Student: What are the starting sequences?

Target, a DUF4373 domain-containing protein from Pseudomonadota: MDEYNKNRKDIHILNGKLFYNIEIFGDYLAQREKYKSHKGLDAVHFYLVCKYGWLPSVARSLSFDDLNFLLAEEMHGWTLPPEAR

Antibody Fv: VH: DVQLQESGPSLVKPSQTLSLTCSVTGDSSPSSESSWIRKFPGNRLEYMGYVAFRDKTGYNPSLKSRISITRDTSKNQYYLDLNSVTTEDTATYYCANNGEIYWGQGTLVTVSA VL: DIVLTQSPATLSVTPGNSVSLSCRASQSVEQFLHWYQQKSHESPRLLIKYASRRASGIPSRFRGRGRGTRFRLSINSVETEDFGMYFCQQVDEDPMTFGGGTKLEIK

Folding the sequences together gives this model.
């Protein structure tokens, strides 16, 4: 595999792992906040709506860079639970 | 806790620009939505608009040609400019933080010749 | 714009009794509805956020319920400090809108 294709493959793998971590963190938020109808990314969006007072459409339009920026402090030290590994 | 205080003129002449400042004290996030709301005589509330994450704004369509909401995070302030006012813009103006949902005490602005 | 219709316009109650205030939306706003109290010469005070979540410091006699287009604010055992105006606000889509209010007054 040439270096160009290896590098872009590695970027896609990293991005997939980051997205998966955010979705599992959303499940954690749903349990912590006792959401009955929100899980995964939907729970992340609802959490941010409540925290910052945004319209739901604002939360749903966030990029992964925006999500990582907004969640960095809360996810510091958090790790995937055993069932998600 | 977050506290908000509106300041600006209490009397504005028709066709002028109404300019108000909201001063914020306490621990507010620049990601929180900051907004302006007004209450007309007769108890009708109108949401005017907001400035939020990365300075994104949204304005009530009834006002969008006349309204500007901006902020200066270094001063912990945000601003309302409403152009070309008429007597129908007479109202009590509130600033609010939508995250922790604090409202200022409000300031009455009368538009009169 | 989403129209919020509050009823009744005025509600007279003797302290100690319970009341229920109605807010109806012209289209679904899911749970994205807030309730405020406003007394004379004061700014609005948040009571209930997102249909059913009491704001910090709000007594448990205030309860919100509903989803979609029909919402209610209940006040159990009304106290003298509860009299004033009550407004609902939808926070689902731009522009955010308010109801016309319900005046709660002493009977």
């Amino acid at each position: 595999m040439d270096e160009y294709n290896k590098n872009r493959k590695d970027i896609h793998i990293l991005n997939g792992k980051l997205f998966y971590n955010i979705e599992i963190f959303g499940d954690y938020l749903a349990q912590r906040e006792k959401y009955k109808s929100h899980k995964g990314l939907d729970a992340v969006h609802f959490y941010l709506v409540c925290k910052y007072g945004w319209l739901p459409s604002v939360a749903r339009s966030l990029s992964f860079d925006d999500l990582n920026f907004l969640l960095a402090e809360e996810m510091h030290g958090w790790t995937l639970p055993p069932e998600a590994r | 806790d977050v506290q908000l205080q509106e300041s600006g003129p209490s009397l504005v002449k028709p066709s002028q620009t109404l300019s108000l400042t909201c001063s914020v004290t306490g621990d507010s996030s620049p990601s929180s939505e900051s907004s302006w709301i007004r209450k007309f005589p007769g108890n009708r509330l109108e949401y005017m608009g907001y400035v939020a994450f990365r300075d994104k704004t949204g304005y009530n369509p009834s006002l969008k040609s006349r309204i500007s909401i901006t902020r200066d995070t270094s001063k912990n302030q945000y601003y309302l400019d409403l152009n070309s006012v008429t007597t129908e813009d007479t109202a009590t103006y509130y600033c609010a933080n939508n995250g922790e949902i604090y409202w200022g005490q409000g300031t009455l602005v009368t538009v009169s010749a | 714009d989403i129209v919020l219709t509050q009823s009744p316009a005025t509600l007279s109650v003797t302290p100690g009794n319970s009341v229920s205030l109605s807010c109806r939306a012209s289209q679904s706003v899911e749970q994205f509805l807030h309730w405020y109290q406003q007394k004379s010469h004061e700014s609005p005070r948040l009571l209930i956020k997102y249909a059913s979540r009491r704001a910090s410091g709000i007594p448990s006699r205030f309860r919100g319920r509903g989803r979609g287009t029909r919402f209610r604010l209940s006040i159990n055992s009304v106290e003298t400090e509860d009299f004033g105006m009550y407004f609902c606000q939808q926070v689902d889509e731009d522009p955010m809108t308010f109801g016309g209010g319900t005046k709660l007054e002493i009977k």

Where does the Fv sit?

Tutor: It covers helical target residues including Phe46, Val49, Tyr52 and Asp66, and loop residues including His38 and Gly53 to Leu55. All structures and binding effects here are computed, with no experimental measurement. Numbering is sequential along each chain; binder residues carry VH or VL, and the rest are the target's.

Student: What does the first trial, VH R54H/VL Y50D, do?

Tutor: Predicted affinity is much lower than for the starting baseline. In CDR-H2, VH Arg54 forms a salt bridge with Asp66. In CDR-L2, VL Tyr50 rests against Val49 and Cys50 and hydrogen-bonds to the Val49 backbone. The variant has no reliable pose. Histidine is mostly uncharged and aspartate suits a nonpolar patch poorly, so either could be responsible.

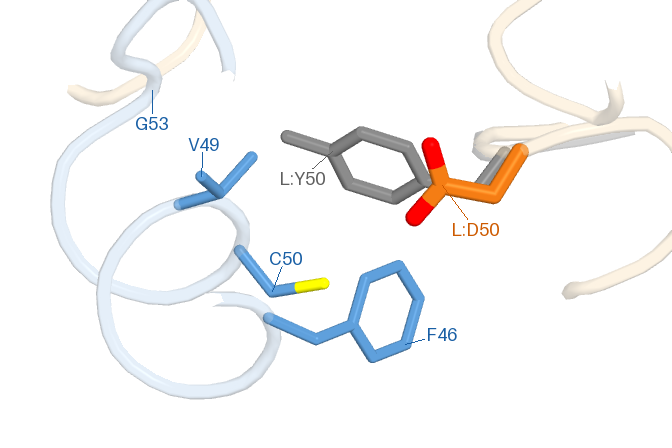
VL Y50D overlaid on the baseline pose near Phe46, Val49 and Cys50, with the old side chain gray, the new one orange and target residues blue. These views use one predicted model apiece and draw its polar contacts as dashes; the discussion ignores those that don't recur across predictions.

Student: And VH S29A/VL E93D?

Tutor: The pair lowers predicted affinity. VH Ala29 in CDR-H1 touches Tyr52 as serine does, and VL position 93 in CDR-L3 still only grazes Leu55. Elsewhere, VL Tyr50 gains Phe46 but loses its hydrogen bond, and VL Gln31 stops packing against Phe46. The cost may be indirect.

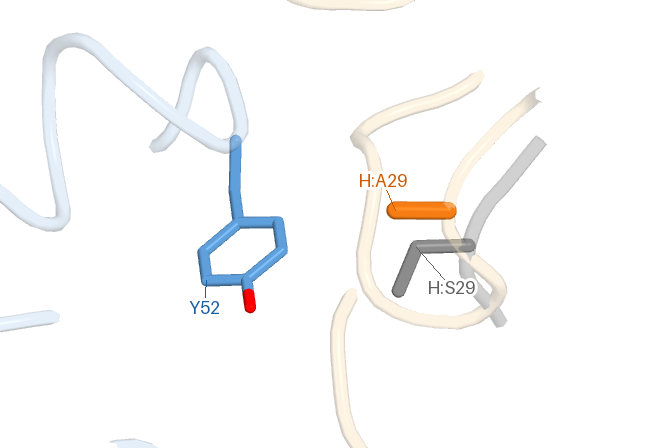
VH S29A beside Tyr52.

Student: What about VH F53L?

Tutor: Predicted affinity is lower. In CDR-H2, VH Phe53 lies against Trp54, Leu62, Asp66, Phe69 and Leu70, whereas leucine keeps only Trp54. This largely hydrophobic patch seems to need a broad ring, and a new salt bridge from VL Glu30 to Arg60 does not compensate.

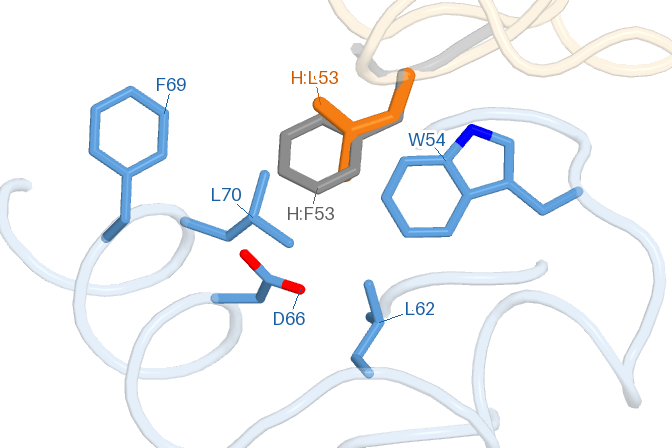
VH F53L with Trp54, Leu62, Asp66, Phe69 and Leu70.

Student: How does VH S31V/VL Q31Y fare?

Tutor: It has lower predicted affinity. VH Val31 keeps serine's Tyr52 contact and backbone hydrogen bond to Trp54, and adds packing against Trp54. In CDR-L1, however, VL Gln31 hydrogen-bonds to His38 and touches Phe46, while tyrosine merely brushes Ser37. VL Tyr50 also loses its hydrogen bond. These losses may outweigh gains elsewhere.

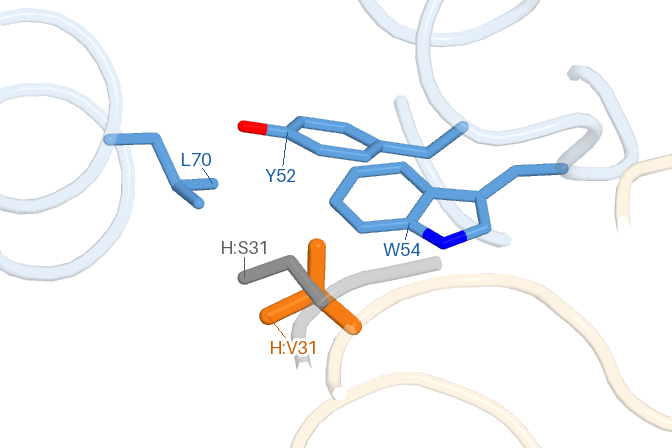
VH S31V near Tyr52, Trp54 and Leu70.

Student: What if both chains change at position 50, with VH Y50L/VL Y50S?

Tutor: Predicted affinity ends up lower. VH Leu50 in CDR-H2 packs against Val58, which tyrosine only skims, but VL Ser50 has no lasting contact, probably being too short to reach Val49 and Cys50. The pose shifts, VL Gln31 and VL Phe32 stop packing against Phe46, and VH Glu33 trades its backbone bond with Tyr52 for a hydrogen bond to the Leu55 backbone.

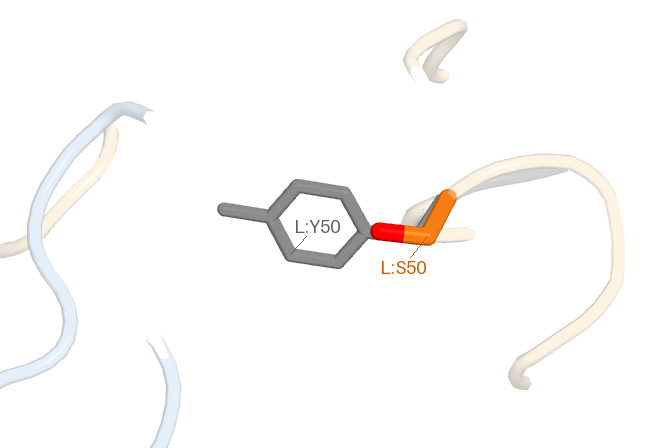
VL Y50S, with the old binder overlaid on the new pose.

Student: What happens with VH S29K/VL F32L?

Tutor: Predicted affinity is far lower. In the baseline, VH Ser29 touches Tyr52, and VL Phe32 in CDR-L1 lies against Phe46 and Pro56. The variant's placement is uncertain. Lysine might crowd Tyr52, or leucine might miss the ring stacking, but the effects cannot be separated.

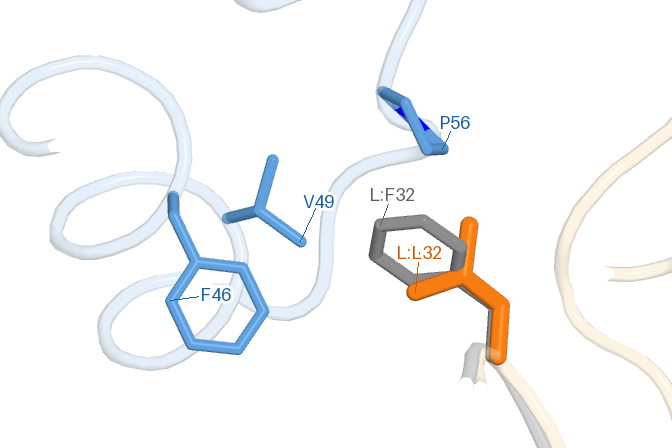
VL F32L overlaid on the baseline pose near Phe46, Val49 and Pro56.

Student: And VH R54N/VL F32W?

Tutor: This gives much lower predicted affinity, with no dependable pose. Neutral VH Asn54 cannot form a salt bridge with Asp66. VL Trp32 remains aromatic but may be too bulky between Phe46 and Pro56.

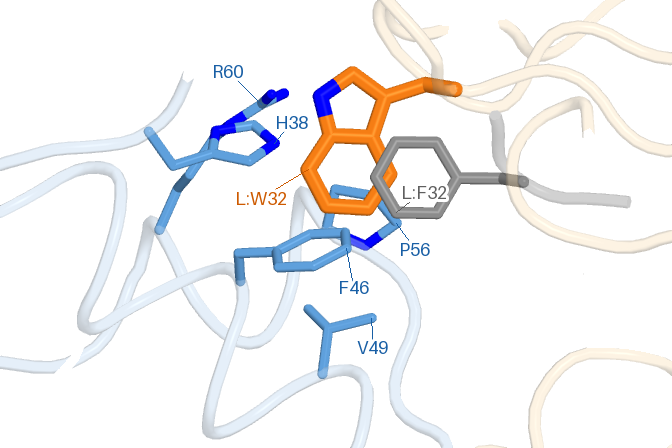
VL F32W with His38, Phe46, Val49, Pro56 and Arg60.

Student: What does VH A52Q do?

Tutor: Predicted affinity is higher, so this becomes the baseline. In CDR-H2, alanine scarcely reaches Trp54, while the longer glutamine packs against it, plausibly filling spare room. VL Glu30 also pairs with Arg60 and VL Tyr50 gains Phe46, although VH Asn98 leaves Gly53.

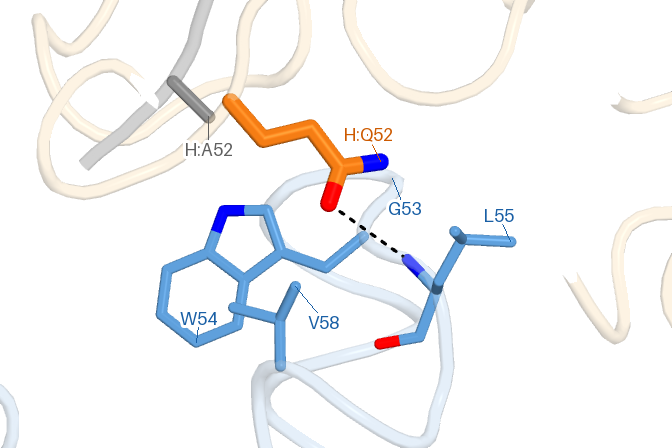
VH A52Q beside Gly53, Trp54, Leu55 and Val58.

Student: How about VL F32V/D94I?

Tutor: Against the new baseline, predicted affinity is far lower. The substitutions remove the VL Phe32 ring from Phe46 and Pro56, and the charge from VL Asp94, which lightly touches Leu55 from CDR-L3. No trustworthy pose emerges. The ring is the likelier loss, given its closer packing, but it is not isolated.

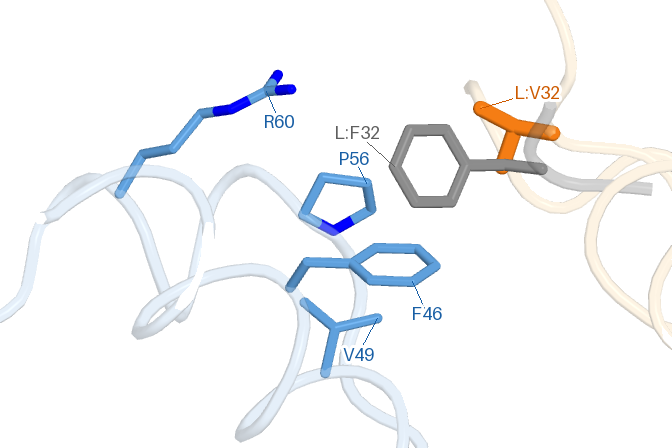
VL F32V overlaid on the baseline pose near Phe46, Val49, Pro56 and Arg60.

Student: What about VH Q52M?

Tutor: Methionine makes predicted affinity much lower. VH Gln52 packs against Trp54, whereas the variant cannot be placed with confidence. Methionine is similar in length, so glutamine's polar amide may matter, although the contacts do not show why.

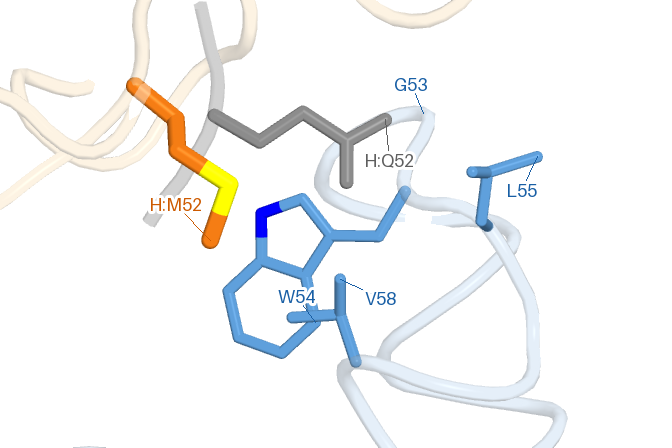
VH Q52M overlaid on the baseline pose near Gly53, Trp54, Leu55 and Val58.

Student: And VH S29G/Y50R?

Tutor: Predicted affinity is lower. VH Arg50 packs against Leu55 as the baseline's tyrosine does, but VH Gly29 has no steady hold on Tyr52. VH Glu33 gains Trp54 yet loses Gly53 and its backbone bond with Tyr52, and VH Gln52 leaves Trp54. Glycine's flexibility might loosen CDR-H1, or arginine might disturb its neighbors.

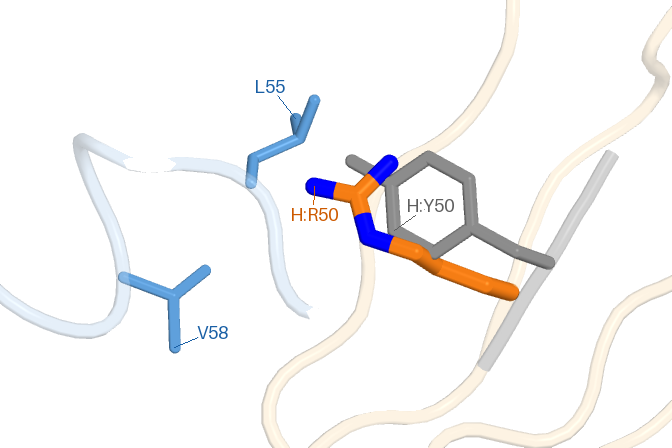
VH Y50R beside Leu55 and Val58.

Student: What comes of VH R54Y/VL R53V?

Tutor: The result is much lower predicted affinity. The Asp66 salt bridge disappears, as do the faint contacts from VL Arg53 in CDR-L2 to the target's Glu33, Tyr35 and Phe46. Neither replacement finds a stable partner, and CDR-H2 loses packing against Trp54, Leu55 and Leu62. The bridge may anchor that loop, though both substitutions remove a positive charge.

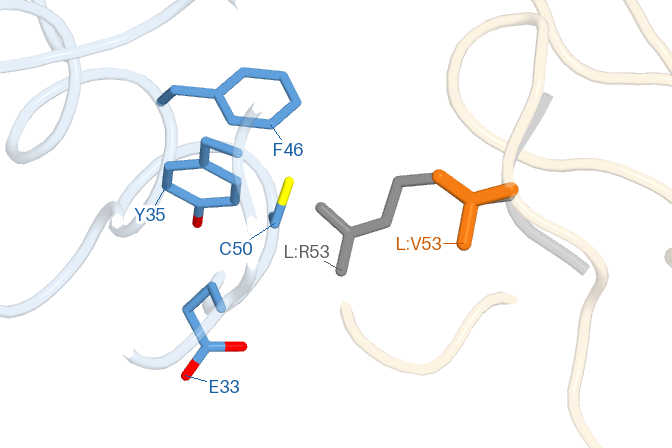
VL R53V near the target's Glu33, Tyr35, Phe46 and Cys50.

Student: And VL Y50V alone?

Tutor: It leaves predicted affinity lower. Valine retains Phe46 and Cys50 but loses both the packing and the hydrogen bond at Val49. VL Phe32 picks up Val49 and VL Lys49 bonds to the Cys50 backbone, without making up the difference. Tyrosine's reach and hydroxyl appear useful, consistent with the aspartate and serine trials.

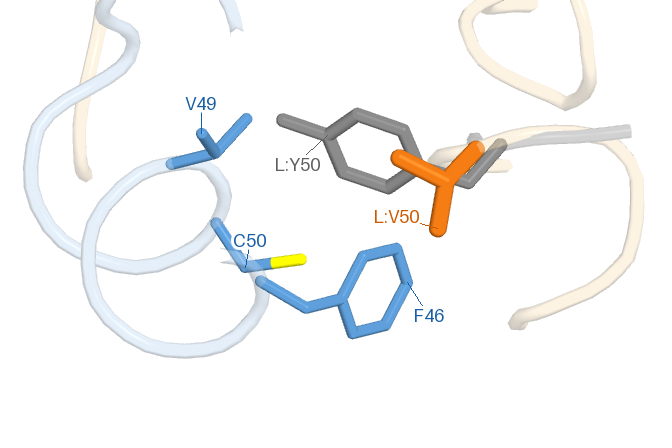
VL Y50V with Phe46, Val49 and Cys50.

Student: What does VH E33M/VL D94N do?

Tutor: Predicted affinity is higher, and both substitutions join the baseline. In CDR-H1, VH Met33 keeps glutamate's Gly53 contact and backbone bond with Tyr52, and adds packing against Trp54, which VH Gln52 gives up. VL Asn94 still only grazes Leu55. Each substitution removes a negative charge near hydrophobic residues, so either could help.

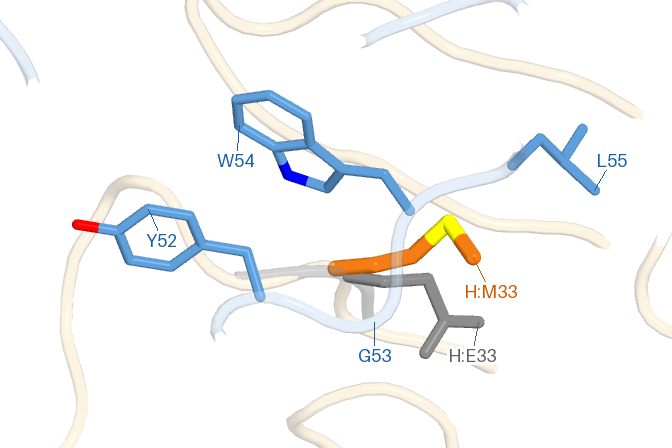
VH E33M beside Tyr52, Gly53, Trp54 and Leu55.

Student: And VH S31N/VL D92Y?

Tutor: With these, predicted affinity is higher, and both are kept. VH Asn31 preserves serine's contacts and adds a hydrogen bond to Tyr52. In CDR-L3, VL Tyr92 packs against Pro56, which aspartate hardly touches; aromatic rings often sit well on proline. VL Phe32 gains Val49, while VH Phe53 loses Asp66 and Phe69. Either substitution could account for the gain.

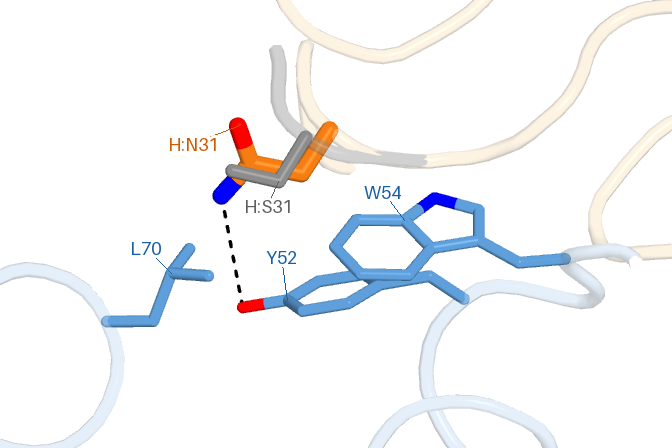
VH S31N near Tyr52, Trp54 and Leu70.

Student: Which design is best overall?

Tutor: This last one, carrying VH S31N/E33M/A52Q and VL D92Y/D94N. Its predicted affinity is much higher than the start's, and its interface is modelled with confidence.

Final Fv: VH: DVQLQESGPSLVKPSQTLSLTCSVTGDSSPNSMSSWIRKFPGNRLEYMGYVQFRDKTGYNPSLKSRISITRDTSKNQYYLDLNSVTTEDTATYYCANNGEIYWGQGTLVTVSA VL: DIVLTQSPATLSVTPGNSVSLSCRASQSVEQFLHWYQQKSHESPRLLIKYASRRASGIPSRFRGRGRGTRFRLSINSVETEDFGMYFCQQVYENPMTFGGGTKLEIK

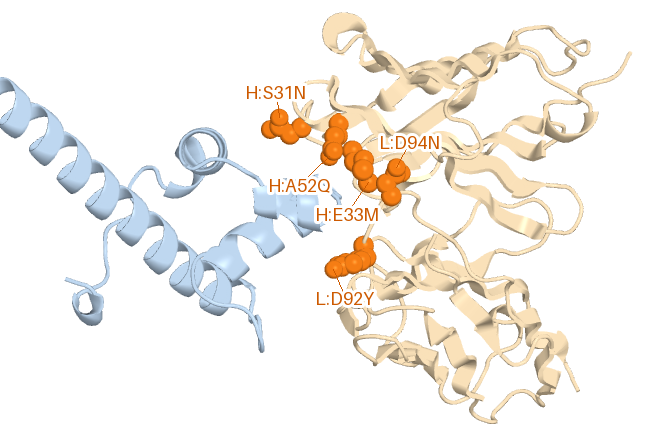
The final complex, with the target pale blue, the binder pale orange and side chains that differ from the start as orange spheres.

Student: So what does this target want from a binder?

Tutor: The predictions favor aromatic rings on its hydrophobic patches: VH Phe53 against Trp54 and Leu70, and VL Tyr50 against Phe46, Val49 and Cys50, with a hydrogen bond to the Val49 backbone. They also favor glutamine at VH 52, which ends up against Val58, over alanine or methionine.

Other preferences rest on paired substitutions and are less certain. These are VH Arg54 opposite Asp66, VL Gln31 at His38, VL Phe32 and VL Tyr92 against Pro56, and VH Asn31 and VH Met33 along Tyr52 to Trp54, with their backbone hydrogen bonds intact.

Avoid shrinking the rings at VH 53 and VL 50 or replacing VH Gln52 with methionine. Be wary of changing VH Ser29, VH Arg54 or VL Phe32, since every variant that does so has lower predicted affinity.